The target, a DUF952 domain-containing protein from Deinococcus: MTHITTPAAWAAAQRAGVYSAPSMEMQGFIHLSAPAQVIGVANFLYAGQSGLLLLVIDPAKLRAELRWEEYEPGSPHFPHLYGPLNLDAVTEVLPFEAGADGRFELPARLRS

The starting design, a 79-residue minibinder: SEEEELEREVEELYPKVVERLKKRSKRAAEIFKKLAKKLKNKKILARAMKSFLEIPNPTREDIDRFLDFLQEQIEEENQ

This is the structural model for those sequences.
């Protein structure tokens, strides 16, 4: 599992003891991504931004319920976390930078 | 100026995004209107709107992530 965040949001999570995102208030869960999915999200919304972080998450360590949901018939399944992200489930915090063209690639550690 | 060009671009794109959202969810369109008013960084807003409009049939996941992103950027401005 992966999740794109900012240094400010990650620092706030460390002070609070859990990570949350605006989606908790807006939809009732945190949107996560498989490594194969996260690049599309990055290029959709974060193109040209720098200083981002990629959280690497072990699903076996999650305390809240993880559901892989097809939001609409025929759409891809995405992992939705129905509660706060416990910090001990985050196994790595990687710098996540766009290339010179402003587009993202999966960090080498996560490529199969 | 660059700022004036961004404001014109936002004004051009804004009604297109509202109409696209209304086709799927009137509530999503109303949330977008509120977020677009709050977000001061017009460059980020314009870029996000362009990217959203490039999706011909946005899924509910696309809409969720688009709105969440705008809220996230507003929260970053308050840091």
């Amino acid at each position: 599992m992966t999740h794109i965040t900012t240094p400010a949001a990650w620092a706030a999570a460390q002070r609070a003891g859990v990570y949350s995102a605006p989606s908790m208030e807006m939809q009732g869960f945190i949107h996560l991504s498989a490594p194969a999915q996260v690049i599309g999200v990055a290029n959709f919304l974060y193109a040209g931004q720098s200083g981002l972080l990629l959280l690497v998450i072990d699903p076996a360590k999650l305390r809240a319920e993880l559901r892989w949901e097809e939001y609409e018939p025929g759409s891809p399944h995405f992992p939705h976390l129905y509660g706060p992200l416990n910090l001990d489930a985050v196994t790595e915090v990687l710098p996540f930078e766009a290339g010179a063209d402003g587009r993202f690639e999966l960090p080498a550690r996560l490529r199969s | 100026s660059e700022e004036e060009e961004l404001e014109r671009e936002v004004e051009e794109l804004y009604p297109k995004v509202v109409e696209r959202l209304k086709k799927r969810s009137k509530r999503a369109a109303e949330i977008f209107k509120k977020l677009a008013k709050k977000l001061k960084n017009k460059k980020i807003l314009a870029r996000a709107m362009k990217s959203f409009l490039e999706i011909p049939n946005p899924t509910r996941e696309d809409i969720d992530r688009f709105l969440d992103f705008l809220q996230e950027q507003i929260e970053e401005e308050n840091q």

The site included the target's helical residues F44, L45 and Y46, a stretch from P22 to Q27, and the rings of H31, Y71 and F78. The binder laid helix 4 across this surface, while helix 3 and the following loop met target F44. All structures and outcomes here were computed, and none was tested experimentally.

Each mutant was compared with its parent, the best design up to that point. After I55M, the first change, the binder was predicted to bind tighter. This loop residue rested on target F44 both before and after, so the contacts did not explain the gain, although flexible methionine may have fitted the ring better. The mutant became the parent.

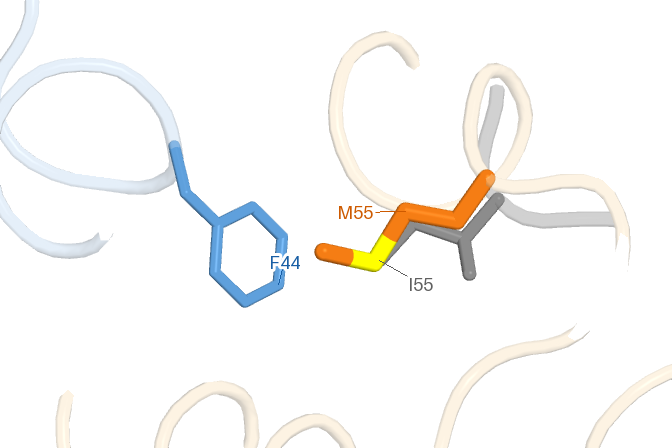
I55M beside target F44, with the old side chain gray, the new one orange and the target blue. In every panel, a dashed line is a polar contact in that particular model; the text follows the consensus of the predictions, so the two can differ.

Carrying F52L+D68E, the binder was expected to attach more firmly. In helix 3, leucine kept phenylalanine's contact with target F44. In helix 4, the longer glutamate traded a hydrogen bond to target Q27 for bonds to the side chain and backbone of S23, and also reached P22. Binder D62 newly met target F44. The extra reach plausibly helped, though neither change was tested alone. Both were kept.

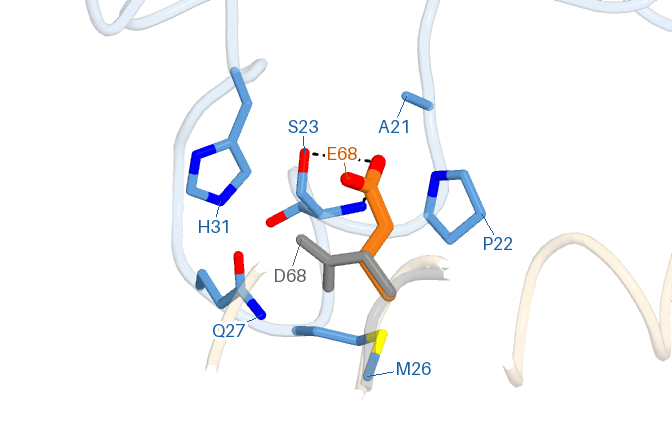
D68E among target P22, S23, M26 and Q27.

Predicted affinity following D62V+R65Q+E68W turned out far lower. Binder R65 had lain against target H31 and V41 and hydrogen-bonded to S33 and the L32 backbone, whereas glutamine only grazed the area. Tryptophan at 68 touched target H3 and S23 but lost the hydrogen bonds, and V62 stayed on target F44. Either polar loss could have mattered. The parent stood.

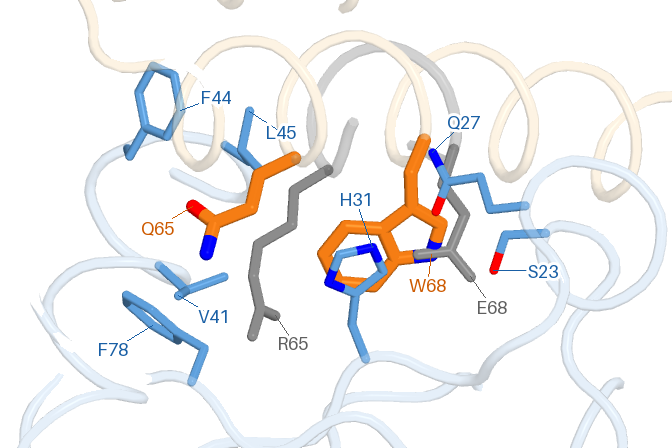
E68W and R65Q with target S23, Q27, H31 and V41.

One would expect the R60N+Q71W+E76Y mutant to bind much more weakly than the parent. Binder N60 remained against target Y71 and E72, and W71 added target E25 to its contacts with P22 and M26. Tyrosine at 76, however, gave up glutamate's hydrogen bond to target T6 and found no stable partner, making it a plausible but unproven cause. None was kept.

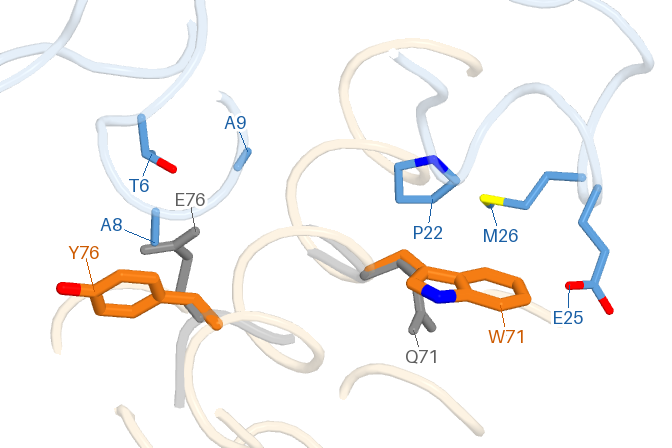
Q71W and E76Y with target T6, P22, E25 and M26.

After R65A, the modelled binder held far more loosely. Alanine merely brushed target L45, losing arginine's hydrogen bonds and its packing against H31 and V41, and binder D62 left target F44. This single change, which was discarded, suggested that position 65 needed enough side chain to fill the space beside target H31.

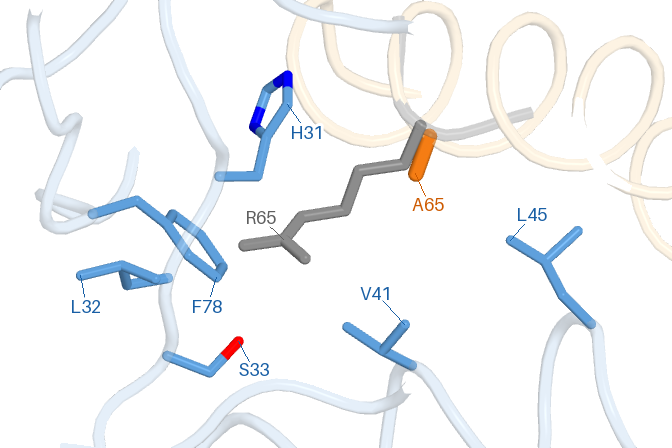
R65A with target H31, L32, S33, V41 and L45.

With K22R+E61R+R65L, the binder was predicted to attach more firmly. Arginine at 61 exchanged glutamate's hydrogen bonds to target H31 and H80 for packing against Y71 and F78, aromatic rings that can suit its flat, positive end. Leucine at 65 still covered target H31, suggesting that arginine's hydrogen bonds were dispensable in this combination. Binder position 22 stayed off the interface. All three changes entered the parent.

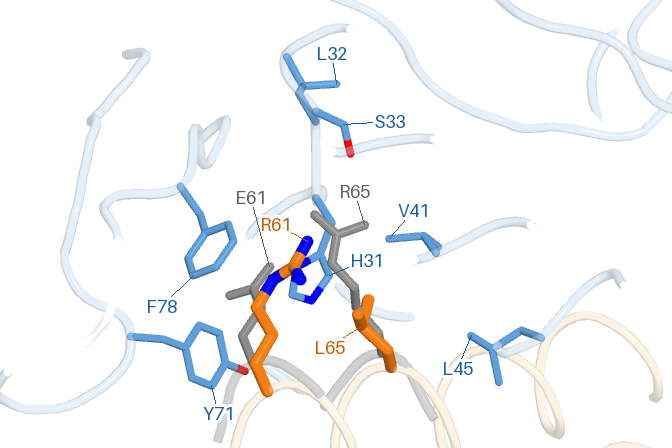
R65L and E61R with target H31, S33, Y71 and F78.

Computed affinity following E19A+R24K was essentially unchanged. Both binder positions lay in helix 1, where 19 had no lasting target contact. Lysine at 24 lost arginine's salt bridge to target E72, so that bridge apparently contributed little. The parent was retained.

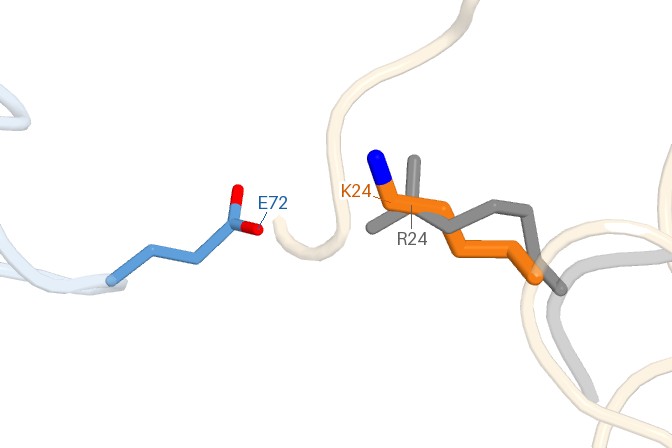
R24K near target E72.

The R20K+K50R mutant was expected to bind about as tightly as the parent. These swaps in helices 1 and 3 preserved positive charge, and neither position engaged the target before or after. They were not kept.

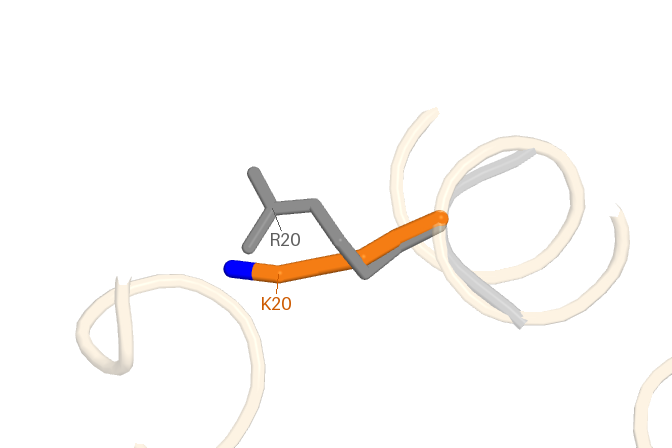
R20K, with no target residue close enough to draw.

After E12R, the binder was predicted to bind much as before. This helix 1 residue had no regular partner on the target, which probably explained why even a charge reversal was tolerated. The parent stayed.

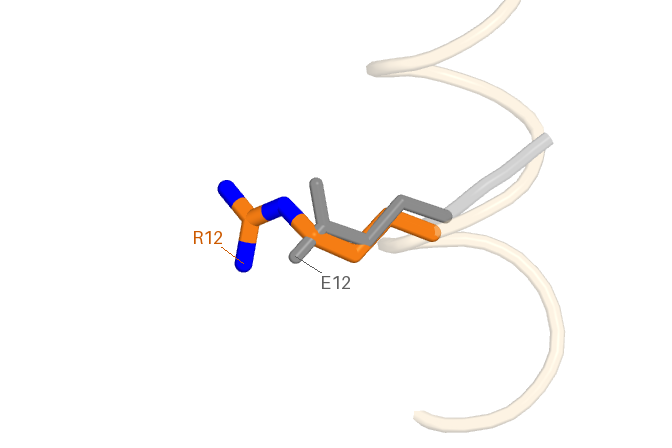
E12R, with no target residue within drawing range.

Carrying K40R, the modelled binder attached with roughly equal firmness. Neither lysine nor arginine at this loop position made lasting contact with the target, and the change was left behind.

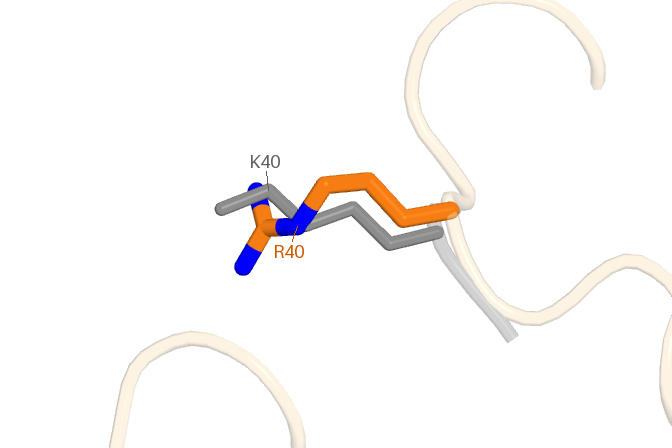
K40R, with no target residue near enough to show.

Predicted affinity following K34E+R61E came out lower. Glutamate at 61 recovered its hydrogen bonds to target H31 and H80 and still met F78, but left Y71. Since binder position 34, in helix 2, was off the interface, the likelier reading was that arginine against the aromatic rings was worth more than those bonds. A charge effect from K34E could not be excluded. Both were dropped.

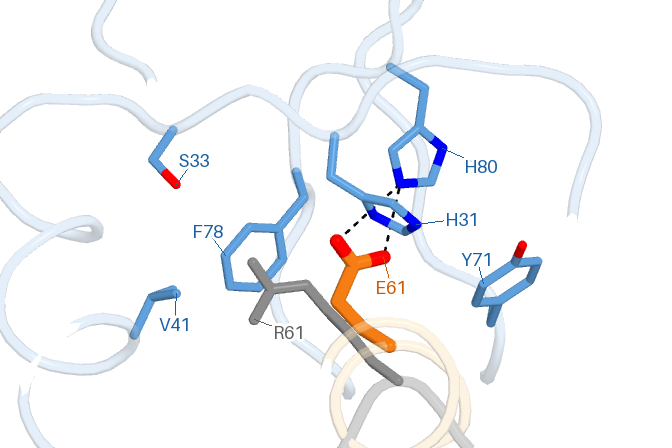
R61E with target H31, Y71, F78 and H80.

One would expect the S51L mutant to bind far more weakly than the parent. In helix 3, serine had both touched target F44 and hydrogen-bonded to its backbone. Leucine kept the contact but had no hydroxyl for the bond, and binder F66 came away from target L45. The missing bond, the added bulk or both probably unsettled this patch. S51 stayed.

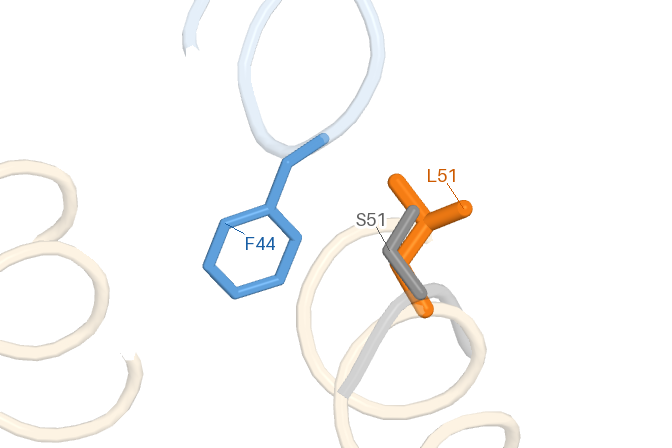
S51L beside target F44.

After L65V+F69R, the binder was computed to bind much more loosely. Valine touched target H31, F44 and L45. Arginine kept phenylalanine's contacts with target L45 and Y46 and added hydrogen bonds to Q49 and the L45 backbone, yet binder F66 again lost L45. Placing a charge on a hydrophobic patch may have cost more than the new bonds repaid, though valine's share was unknown. Neither was kept.

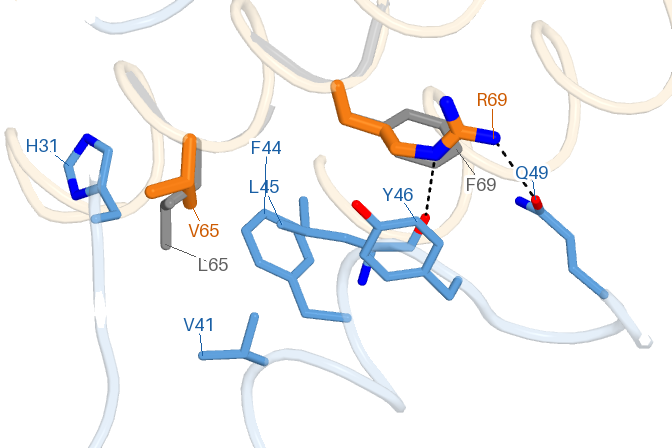
F69R and L65V with target H31, L45, Y46 and Q49.

Carrying R24K alone, the binder was expected to attach about as firmly as the parent. The salt bridge to target E72 disappeared, supporting the earlier inference that it mattered little. Salt bridges open to water often add little net stability. The parent kept R24.

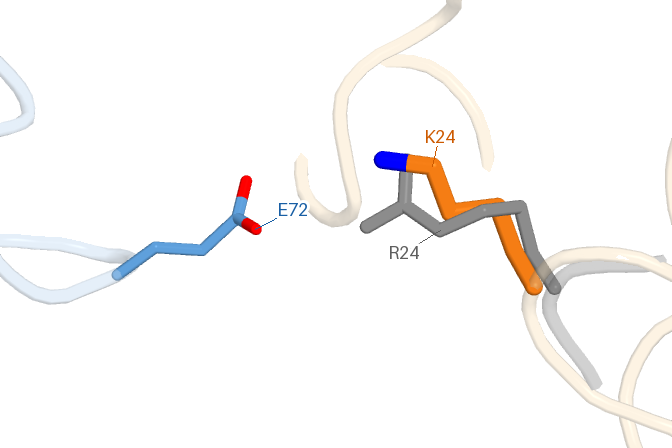
R24K and target E72.

Modelled affinity following R61L+D62V turned out far lower. Leucine still lay on target Y71 and F78, and valine on F44, but both charges were gone and other helix 4 contacts shifted. Binder D64 lost its backbone hydrogen bond to target Q27, binder F66 left target L45, and binder E68 moved from target P22 toward M26 and H31. Hydrophobic contact alone seemed insufficient at one or both positions, and the pair was rejected.

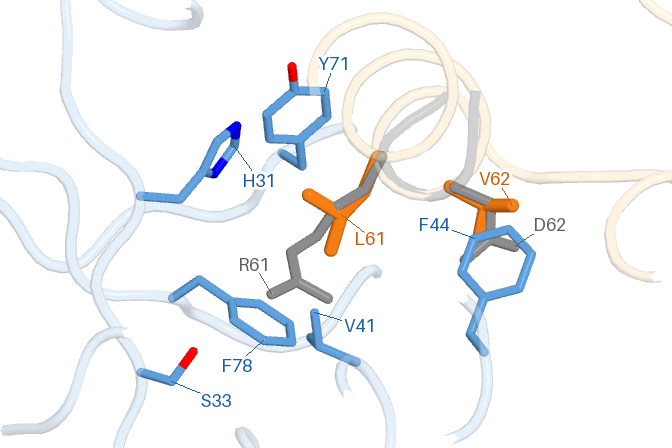
R61L and D62V with target F44, Y71 and F78.

The R24K+M55L mutant was predicted to bind about as tightly as the parent. Lysine again gave up the bridge to target E72, while leucine took over methionine's place on target F44. Unlike the original isoleucine, both methionine and leucine lack a branch at the beta carbon, which may have suited this loop. The parent was unchanged.

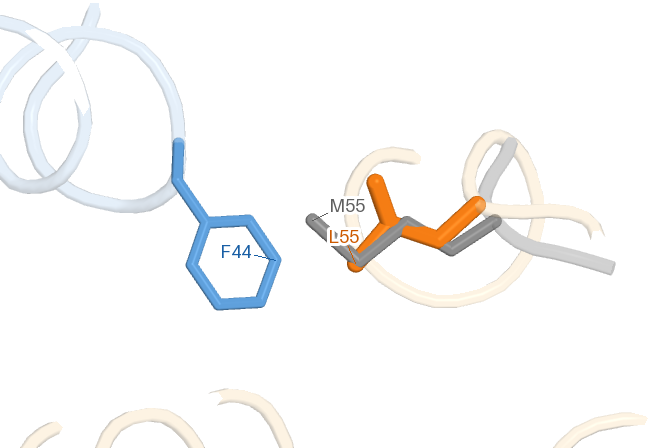
M55L beside target F44.

After R47F+T59N, the binder was expected to hold far more loosely. In helix 3, phenylalanine leaned on target L45 and A47 but could not replace arginine's hydrogen bond to the A47 backbone, and binder F66 lost target L45. Loop position 59 only skimmed target E72 in either form, so R47F was the likelier cause, although it was not isolated. Both were discarded.

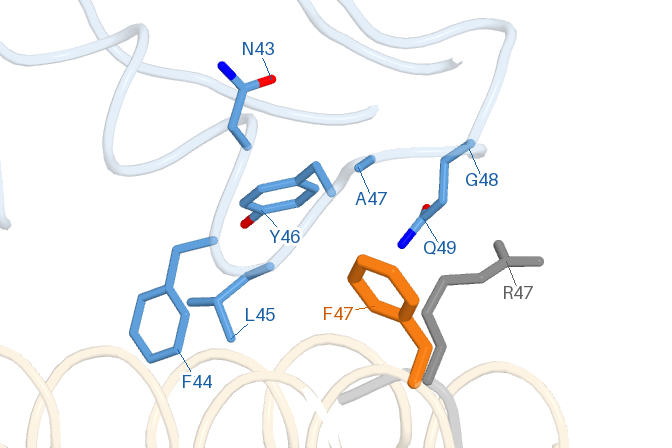
R47F with target L45, Y46, A47 and G48.

Carrying Y14V, the binder attached with about the same predicted firmness. Neither the large ring nor the smaller valine in helix 1 had a settled contact with the target. The change was not adopted.

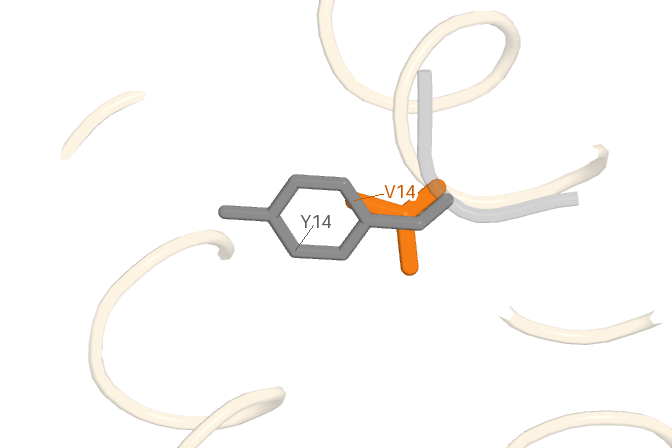
Y14V, with no target residue close enough to appear.

The best design overall carried K22R+F52L+I55M+E61R+R65L+D68E. It was predicted to bind far better than the start, and its interface was modelled with confidence.

Its sequence: SEEEELEREVEELYPKVVERLRKRSKRAAEIFKKLAKKLKNKKILARAMKSLLEMPNPTRRDIDLFLEFLQEQIEEENQ

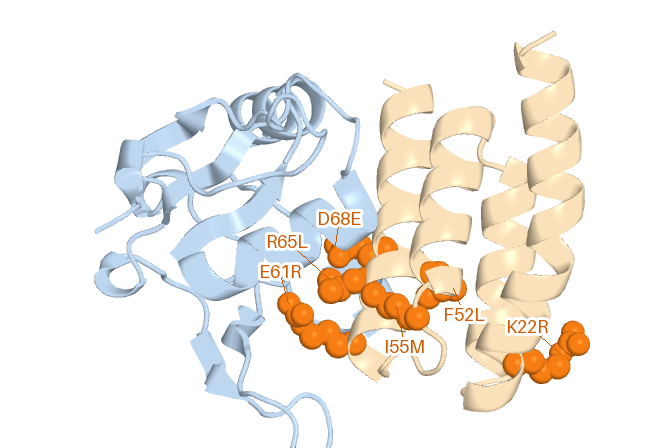
The final complex, with the target pale blue, the binder pale orange and side chains that differ from the start as orange spheres.

The predictions favored a binder that covered target F44, L45 and Y46 with hydrophobic side chains: methionine or leucine at 55, and phenylalanine at 66 and 69. Every mutant that parted binder F66 from target L45 fared far worse. Beside that patch, they favored hydrogen bonds to the target backbone, from a small serine at 51 and probably from arginine at 47.

Along helix 4, the preferred combination placed arginine at 61 against target Y71 and F78, leucine at 65 against target H31, and glutamate at 68 within bonding reach of target S23. It also retained binder D62, D64 and E76, although their separate contributions were not established. The clearest things to avoid were alanine at 65 and leucine at 51. Combined changes also cautioned against a charge at 69, valine at 62, and aromatic replacements for the hydrogen-bonding residues at 47, 68 and 76. Neither the salt bridge from binder R24 nor mutants confined to positions off the interface made an appreciable difference to predicted binding.